# Side-chain choices in a minibinder for a winged helix-turn-helix regulator

The target is a winged helix-turn-helix transcriptional regulator from Nitrospirota.

Target sequence: MIRSIGKRIELLRVIAHPIRMRILHELLRSHQCVNDIVDFLEISQSNVSQHLALLRQAGAVDFLSDGRTKWYYVIDPIIPDIIEVLRRDYYEDLPAPSLPQRKKQEKSTAALRG

Starting minibinder: GLSEMIGIVERALRRSRDRGERSLLRWLLRELRKARARPTPEAVRRVADKTRAFAQYLTRMPSANSRATGRALLAVLNQ

This is the structural model for those sequences.
């Protein structure tokens, strides 16, 4: 049952962002606090906080505080489903990053690796 | 109830070897214990809502301990 199509579309809008998707992906790989996210993303803490606030306002994440540390977790169950689909390797037989042929010298480098 | 959920979290914490998992479980244990110590309707409702959301998240984590804990908590909350 869809709670609200409008709210679901807004959630999708908010998570359809490179940095926010990386945050969500990391939160589903391991339990993380803000400092872990800052270290992983290599962007400013204020920038991370802005992204986390947007995710929280959209109902994507929430946090638990243990006095001085906020531990974020994903609250909307559609998000793990979306990440699972996006994480699935449809080409498990092929190296995922090995198609740089879309650039300029993709083919020759593959032959070189042997 | 609260006492049953506390037991579930305590057992999960004894099994856990992951620092992040342990930190989150210890936090949840403290929140459940606080609500049990002062069980106003608002405190109980608040901790139950947080526990449900957290348990749903745990069922999607890679750790078998996390998934089992999440399911056990949801089973209690759904009674």
């Amino acid at each position: 049952m869809i709670r609200s199509i409008g709210k679901r579309i807004e959630l999708l809008r908010v998570i359809a962002h490179p940095i926010r998707m990386r945050i969500l992906h990391e939160l589903l790989r391991s339990h993380q606090c803000v400092n872990d996210i800052v270290d992983f993303l290599e962007i400013s803490q204020s920038n991370v906080s802005q992204h986390l606030a947007l995710l929280r306002q959209a109902g994507a994440v929430d946090f638990l505080s243990d006095g001085r540390t906020k531990w974020y977790y994903v609250i909307d169950p559609i998000i793990p489903d979306i990440i699972e689909v996006l994480r699935r390797d449809y080409y498990e037989d092929l190296p995922a990053p090995s198609l740089p042929q879309r650039k300029k010298q993709e083919k020759s480098t593959a032959a070189l690796r042997g | 109830g609260l006492s049953e959920m506390i037991g579930i979290v305590e057992r999960a914490l004894r099994r856990s070897r992951d620092r992040g998992e342990r930190s989150l479980l210890r936090w949840l244990l403290r929140e459940l214990r606080k609500a049990r110590a002062r069980p106003t309707p608002e405190a109980v409702r608040r901790v139950a809502d947080k526990t449900r959301a957290f348990a749903q998240y745990l069922t999607r984590m890679p750790s078998a301990n996390s998934r089992a804990t999440g399911r056990a908590l949801l089973a209690v909350l759904n009674q």

Every structure and binding outcome here is a computer prediction, not a measurement.

## 1. Y57L

Suppose the starting design acquires Y57L: which way would binding move? Downward, the prediction says. In binder helix 3, Y57 hydrogen-bonds to the backbone of target L27 and rests against L28, H31, Y73 and V74. The leucine candidate cannot be placed reliably on the target, so we can only infer that the ring is missed. Tyrosine stays.

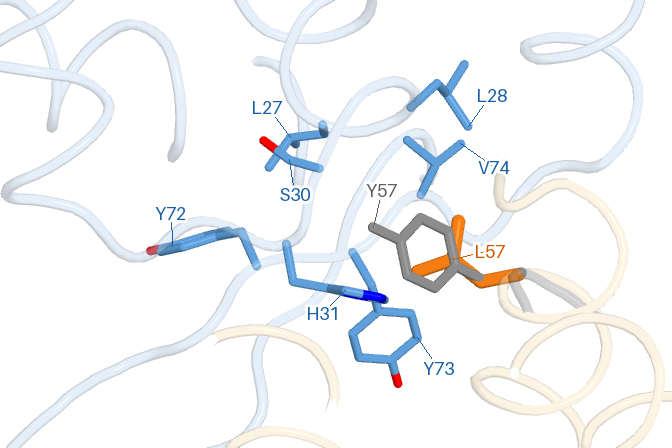
Y57L laid onto the earlier pose near target L27, H31 and Y73, with the old side chain gray, the new orange and target residues blue. Here and below, any dashes link polar atoms that lie close in one sampled model; the text follows the consensus of the predictions, so the two can differ.

## 2. Y57W

Is the Y57W candidate a poorer binder than the current lead? Yes, it is predicted to be poorer. Again no dependable bound arrangement emerges. Tryptophan is aromatic too, but its double ring may be too bulky for the space tyrosine occupies. We keep Y57.

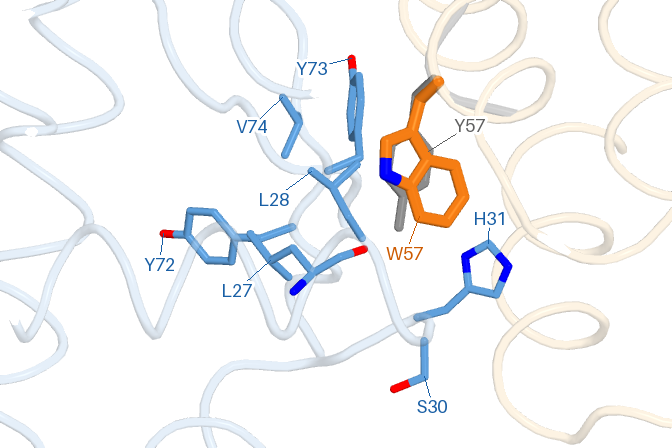
Y57W laid onto the earlier pose, beside target L27, L28, H31 and Y73.

## 3. R60W

True or false: with R60W, the design no longer binds as well as the current lead. False; predicted binding improves. In helix 3, arginine touches target P80 and forms a salt bridge with D81. Tryptophan gives up that bridge but spreads across target L28, V74, I75, P77 and P80. Covering this nonpolar patch is apparently worth more than the charge pair, and R60W is carried forward.

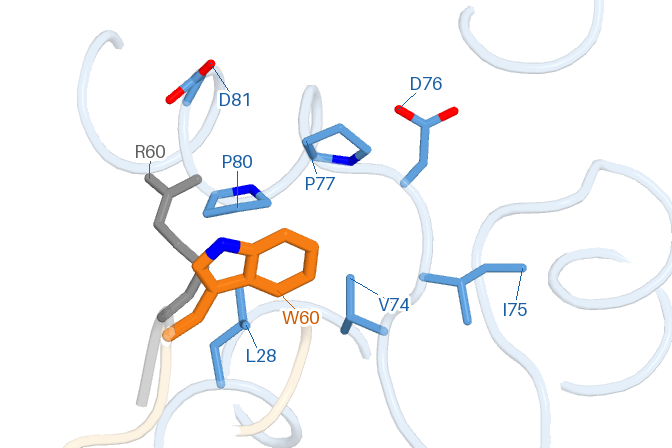
R60W among target L28, V74, I75, P77, P80 and D81.

## 4. G20H

For G20H, in which direction does binding change, if at all? Downward, as modelled. This helix 2 glycine only grazes target H31 and W71. Histidine leans on W71, and binder W27 gains contact with target D66. However, binder R19 loses its salt bridge to target D36 and its contact with W71, while binder S23 loses a hydrogen bond to target D66. The added bulk probably unsettles its neighbors, so glycine stays.

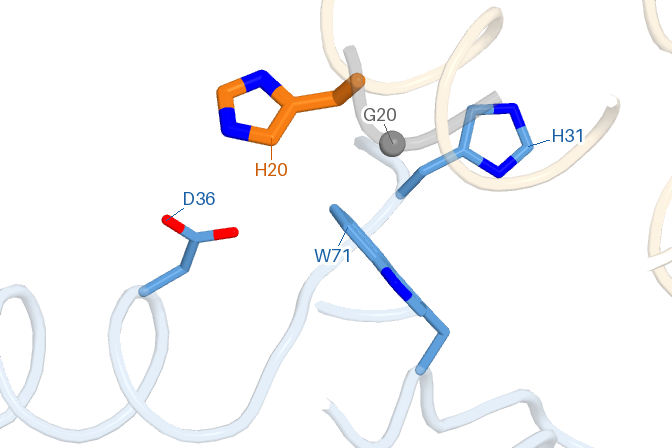
G20H beside target H31, D36 and W71.

## 5. S23F

Does S23F hurt or help? It is predicted to help. The helix 2 serine hydrogen-bonds to target D66 and touches W71, whereas phenylalanine lies across L64, S65, D66 and W71. Elsewhere, binder Y57 gains a hydrogen bond to target H31 but leaves L28, and binder F54 leaves target Y73. A broad ring seems to suit these target strands, and S23F joins the lead.

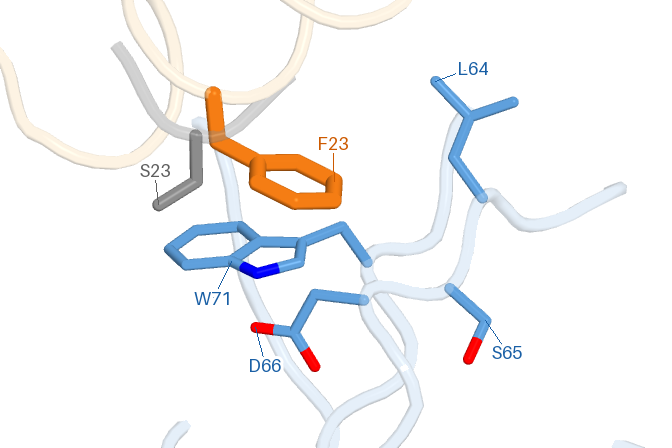
S23F against target L64, S65, D66 and W71.

## 6. L24F

If the current lead takes on L24F, where would binding go? Upward, by prediction. Leucine, also in helix 2, meets target H31 and L64; phenylalanine keeps both and adds W71 and Y73. Binder Y57 settles against target L27, although it and binder S66 lose hydrogen bonds to target H31. Fuller packing among aromatic rings plausibly outweighs those losses. We keep L24F.

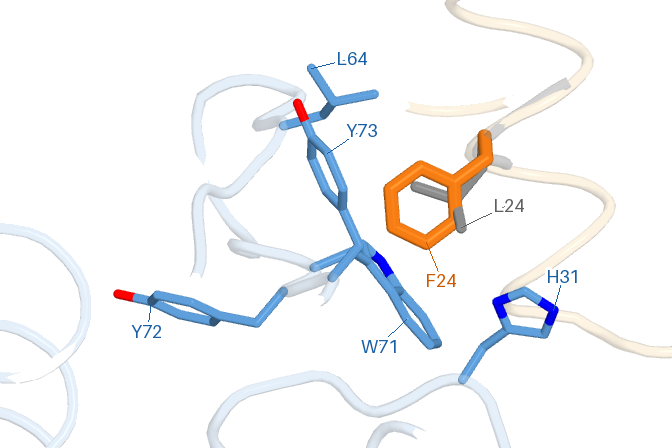
L24F among target H31, L64, W71 and Y73.

## 7. A53Q

Does A53Q make a poorer binder than the current lead? No, the two are computed to be about equivalent. The helix 3 alanine hardly reaches target Y73, while glutamine hydrogen-bonds to it and touches both Y73 and I75. These extra contacts bring no evident gain, perhaps because a flexible polar side chain must shed water and freedom to make them. Alanine remains.

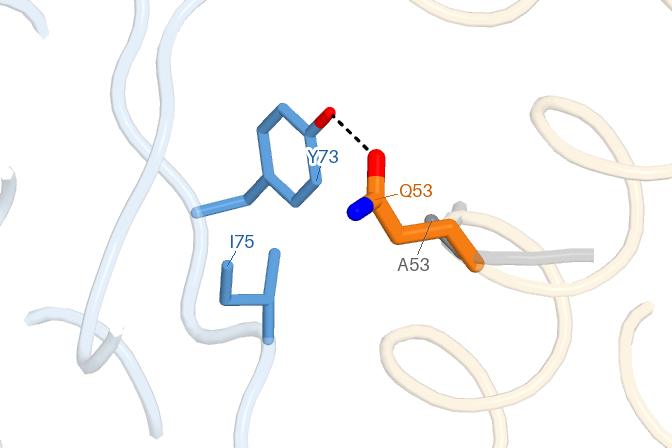
A53Q beside target Y73 and I75.

## 8. W60Y

True or false: W60Y leaves the design binding less well than the current lead. True, according to the prediction. Tyrosine retains target L28, P77 and P80 but loses V74 and I75. This patch seems to need the breadth of tryptophan's two rings, so W60 stays.

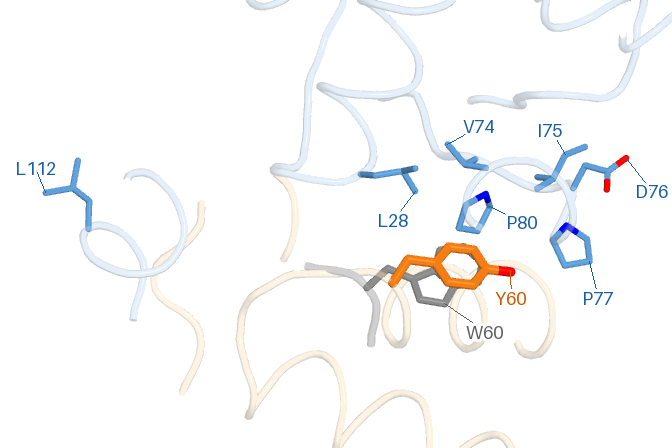
W60Y near target L28, V74, I75, P77 and P80.

## 9. Y57S

Which way, if any, does Y57S shift binding? Sharply downward, as computed. Serine hydrogen-bonds to target H31 and still touches Y73, but the bond to the L27 backbone goes, along with packing against L27, H31 and V74. Binder E21 also parts from target H31. A small polar group appears unable to replace the ring, and we retain Y57.

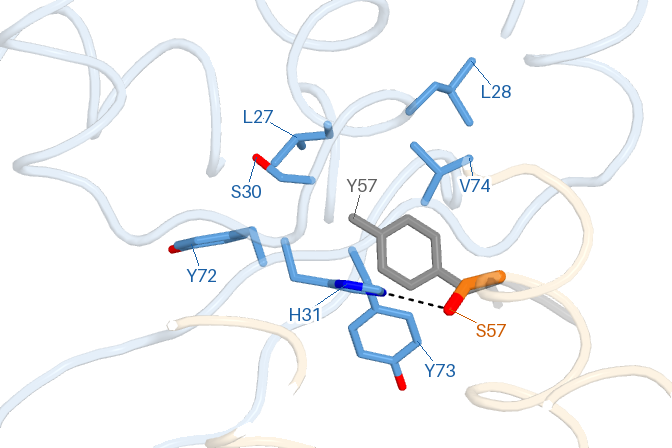
Y57S among target L27, H31, Y73 and V74.

## 10. F23L

Would F23L help or hurt? It hurts predicted binding badly. Leucine reaches target D66 and W71 but not L64 or S65, and binder Y57 loses its packing against target L27. Being nonpolar is apparently not enough without the ring's flat face and reach. F23 stays.

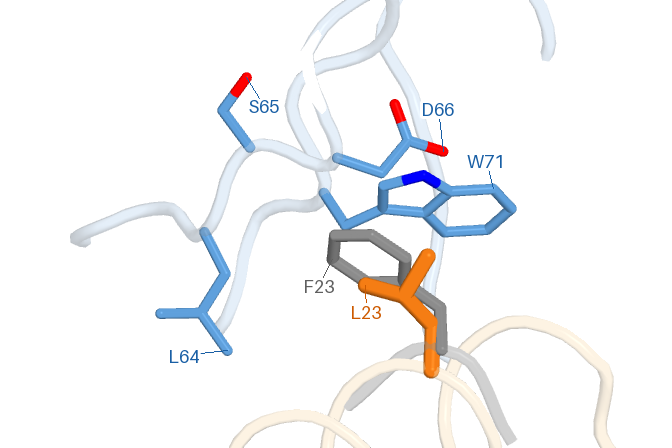
F23L beside target L64, S65, D66 and W71.

## 11. F54V

Imagine the current lead with F54V: which way does binding move? The predicted move is upward. In this lead, the helix 3 phenylalanine has no lasting contact with the target. Valine touches target Y73, as binder A53 now does, and binder W27 gains a hydrogen bond to the backbone of target S65. The smaller residue may let the helices seat more closely. F54V is carried forward.

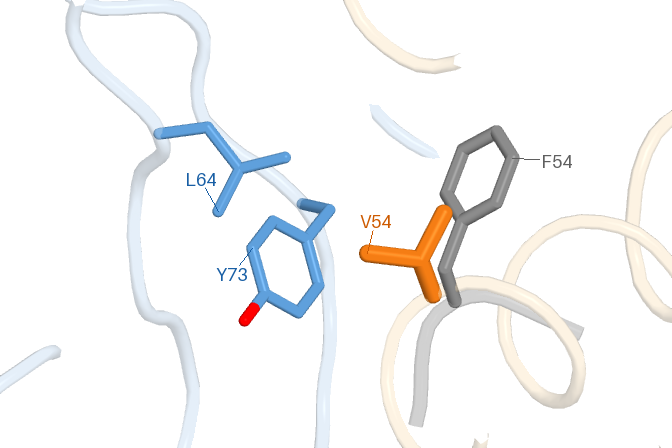
F54V near target L64 and Y73.

## 12. Y57F

Is the Y57F candidate weaker than the current lead? No, its modelled binding is about equal. Without the hydroxyl, the hydrogen bond to target L27 disappears, yet the ring still meets L27, L28, Y73 and V74, trading H31 for Q32. Binder F24 also gains target Y72. Taken with leucine, tryptophan and serine, this suggests that a ring of this size matters more than the hydrogen bond. With no clear gain, Y57 remains.

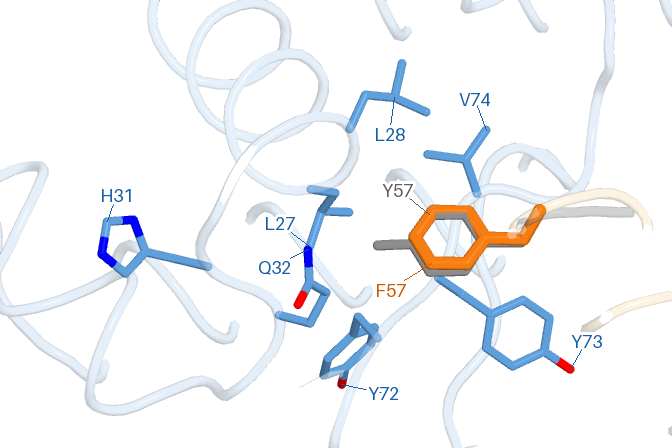
Y57F among target L27, L28, H31, Q32, Y73 and V74.

## 13. F23L

True or false: with V54 now in the binder, F23L binds less well than the current lead. True, and by a wide predicted margin. Of phenylalanine's target partners, leucine keeps only W71, and binder K50 loses its salt bridge with target D62. The preference for the ring holds in both backgrounds, so F23 stays.

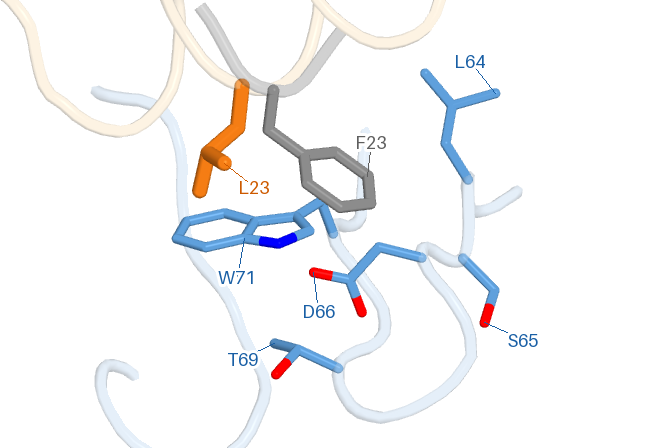
F23L near target L64, S65, D66, T69 and W71.

## 14. E21D

In what direction does E21D take binding? No clear change is predicted. The helix 2 glutamate rests on target H31, which the shorter aspartate only brushes, and binder A53 slips off target Y73. Neither contact seems to carry much weight. The lead keeps E21.

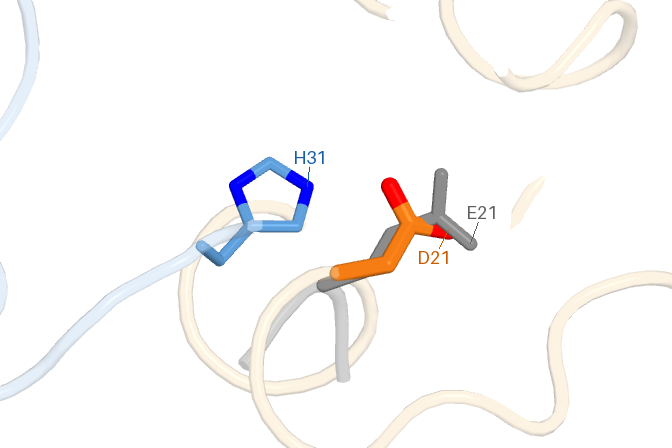
E21D beside target H31.

## 15. L58W

Is L58W a help or a hindrance? A help, by prediction. The helix 3 leucine scarcely meets target H31, whereas tryptophan, whose ring carries an NH donor, hydrogen-bonds to it. That bond may explain the gain, which comes even though binder A53 loses target Y73. L58W joins the lead.

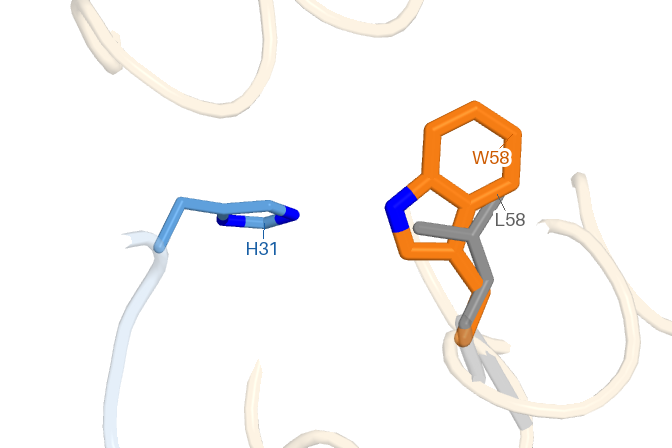
L58W beside target H31.

## 16. G20E

Were the current lead to acquire G20E, where would binding head? Steeply downward, in the prediction. Glutamate presses on target H31 and W71 but brings its negative charge near target D36. Binder E21 loses target H31, and binder Y57 stops packing against target L27. Repulsion probably compounds the crowding suspected with histidine. Glycine stays.

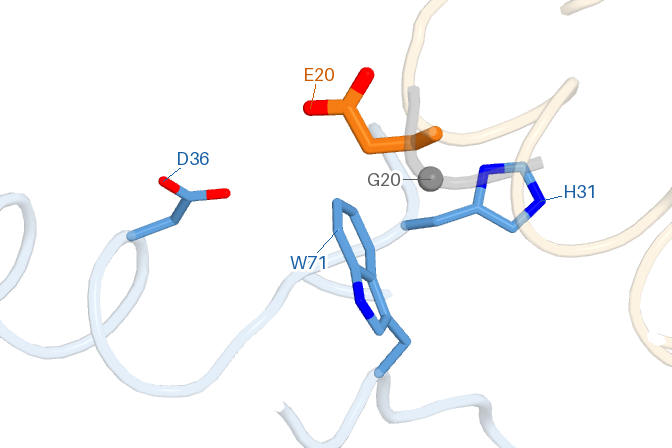
G20E near target H31, D36 and W71.

## 17. R67Q

Does the R67Q candidate bind more poorly than the current lead? No, it is expected to bind about as well. Neither side chain at this helix 4 position engages the target consistently, which probably explains why removing the charge matters little. R67 remains.

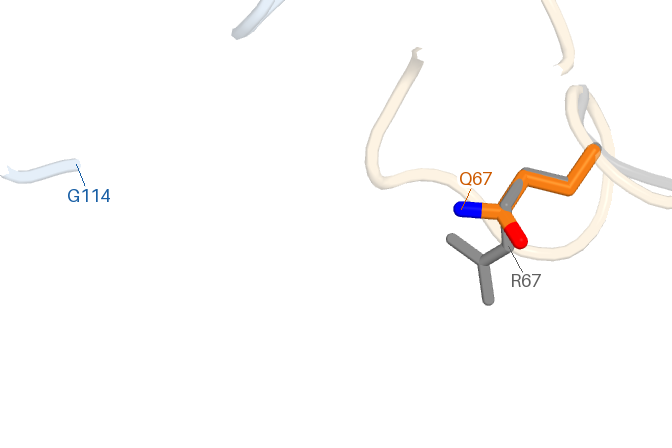
R67Q with target G114.

## 18. Q56G

True or false: Q56G weakens binding relative to the current lead. False; computed binding is about the same. Neither residue holds a contact with the target, despite sitting next to binder Y57 in helix 3. Glycine can destabilize helices, though no cost is apparent here. We keep Q56.

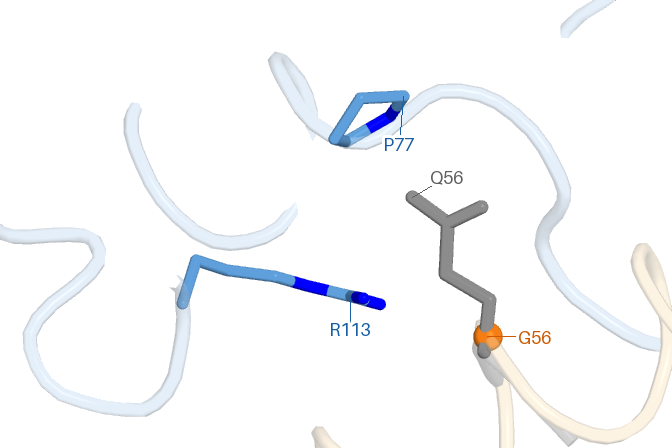
Q56G with target P77 and R113.

## 19. F24R

For F24R, which way does binding change, if it does? It is predicted to fall a long way. Arginine still touches target H31, L64 and W71 and adds hydrogen bonds to the backbones of Q32 and Y72, but leaves Y73. Binder K50 and S66 gain hydrogen bonds to target Y73 and H31, respectively. Meanwhile, binder F23 loses target L64 and S65, and binder W58 loses its bond to target H31. The new bonds apparently cannot repay the disturbed packing and the cost of placing a charge among nonpolar groups. F24 stays.

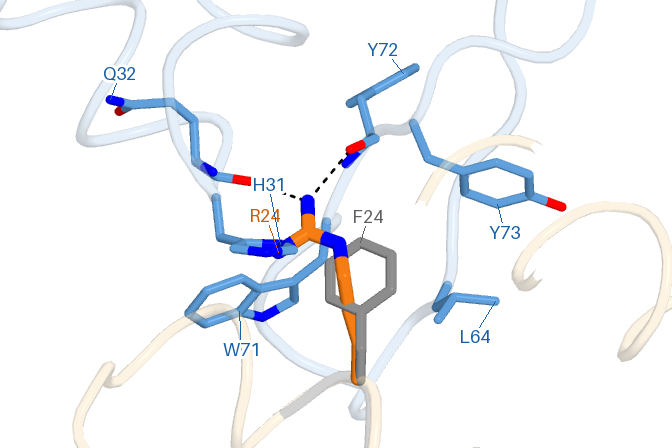
F24R among target H31, Q32, L64, W71, Y72 and Y73.

## What does this target want from a binder?

The best design of the series combines S23F+L24F+F54V+L58W+R60W. It is predicted to bind far better than the start, with a confidently modelled interface.

Its sequence: GLSEMIGIVERALRRSRDRGERFFLRWLLRELRKARARPTPEAVRRVADKTRAVAQYWTWMPSANSRATGRALLAVLNQ

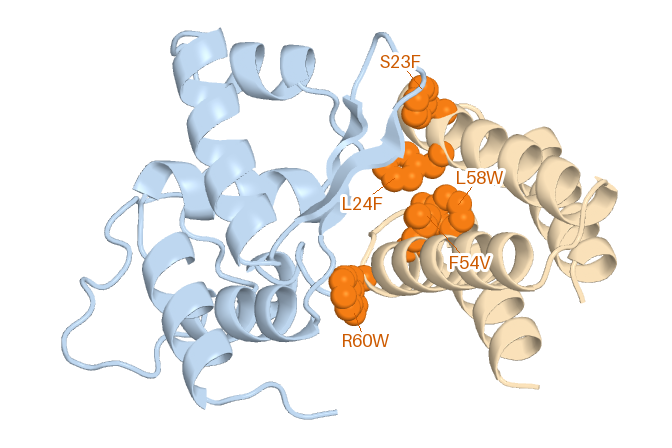
The whole complex, with the target pale blue, the binder pale orange and side chains that differ from the start as orange spheres.

The predictions favor aromatic side chains fitted to each site. On binder helix 2, F23 and F24 cover the target strands around L64 and W71. On helix 3, position 57 wants tyrosine or phenylalanine against target L27, Y73 and V74, while position 60 wants tryptophan across target L28, V74, I75, P77 and P80. A compact valine is preferred at 54, as is a tryptophan at 58 that can hydrogen-bond to target H31.

Around this core, binder R19 and K50 pair with target D36 and D62, and binder W27 bonds to the backbone of target S65, though no substitution tests these positions directly. Binder positions 21, 53, 56 and 67 tolerate the substitutions tried.

The predictions argue against shrinking the side chains at binder positions 23, 57 and 60, enlarging the ring at 57, or placing arginine at 24. They also favor leaving glycine at 20, and especially keeping negative charge there away from target D36. Added hydrogen bonds alone are a poor guide to predicted binding, so check what packing they cost.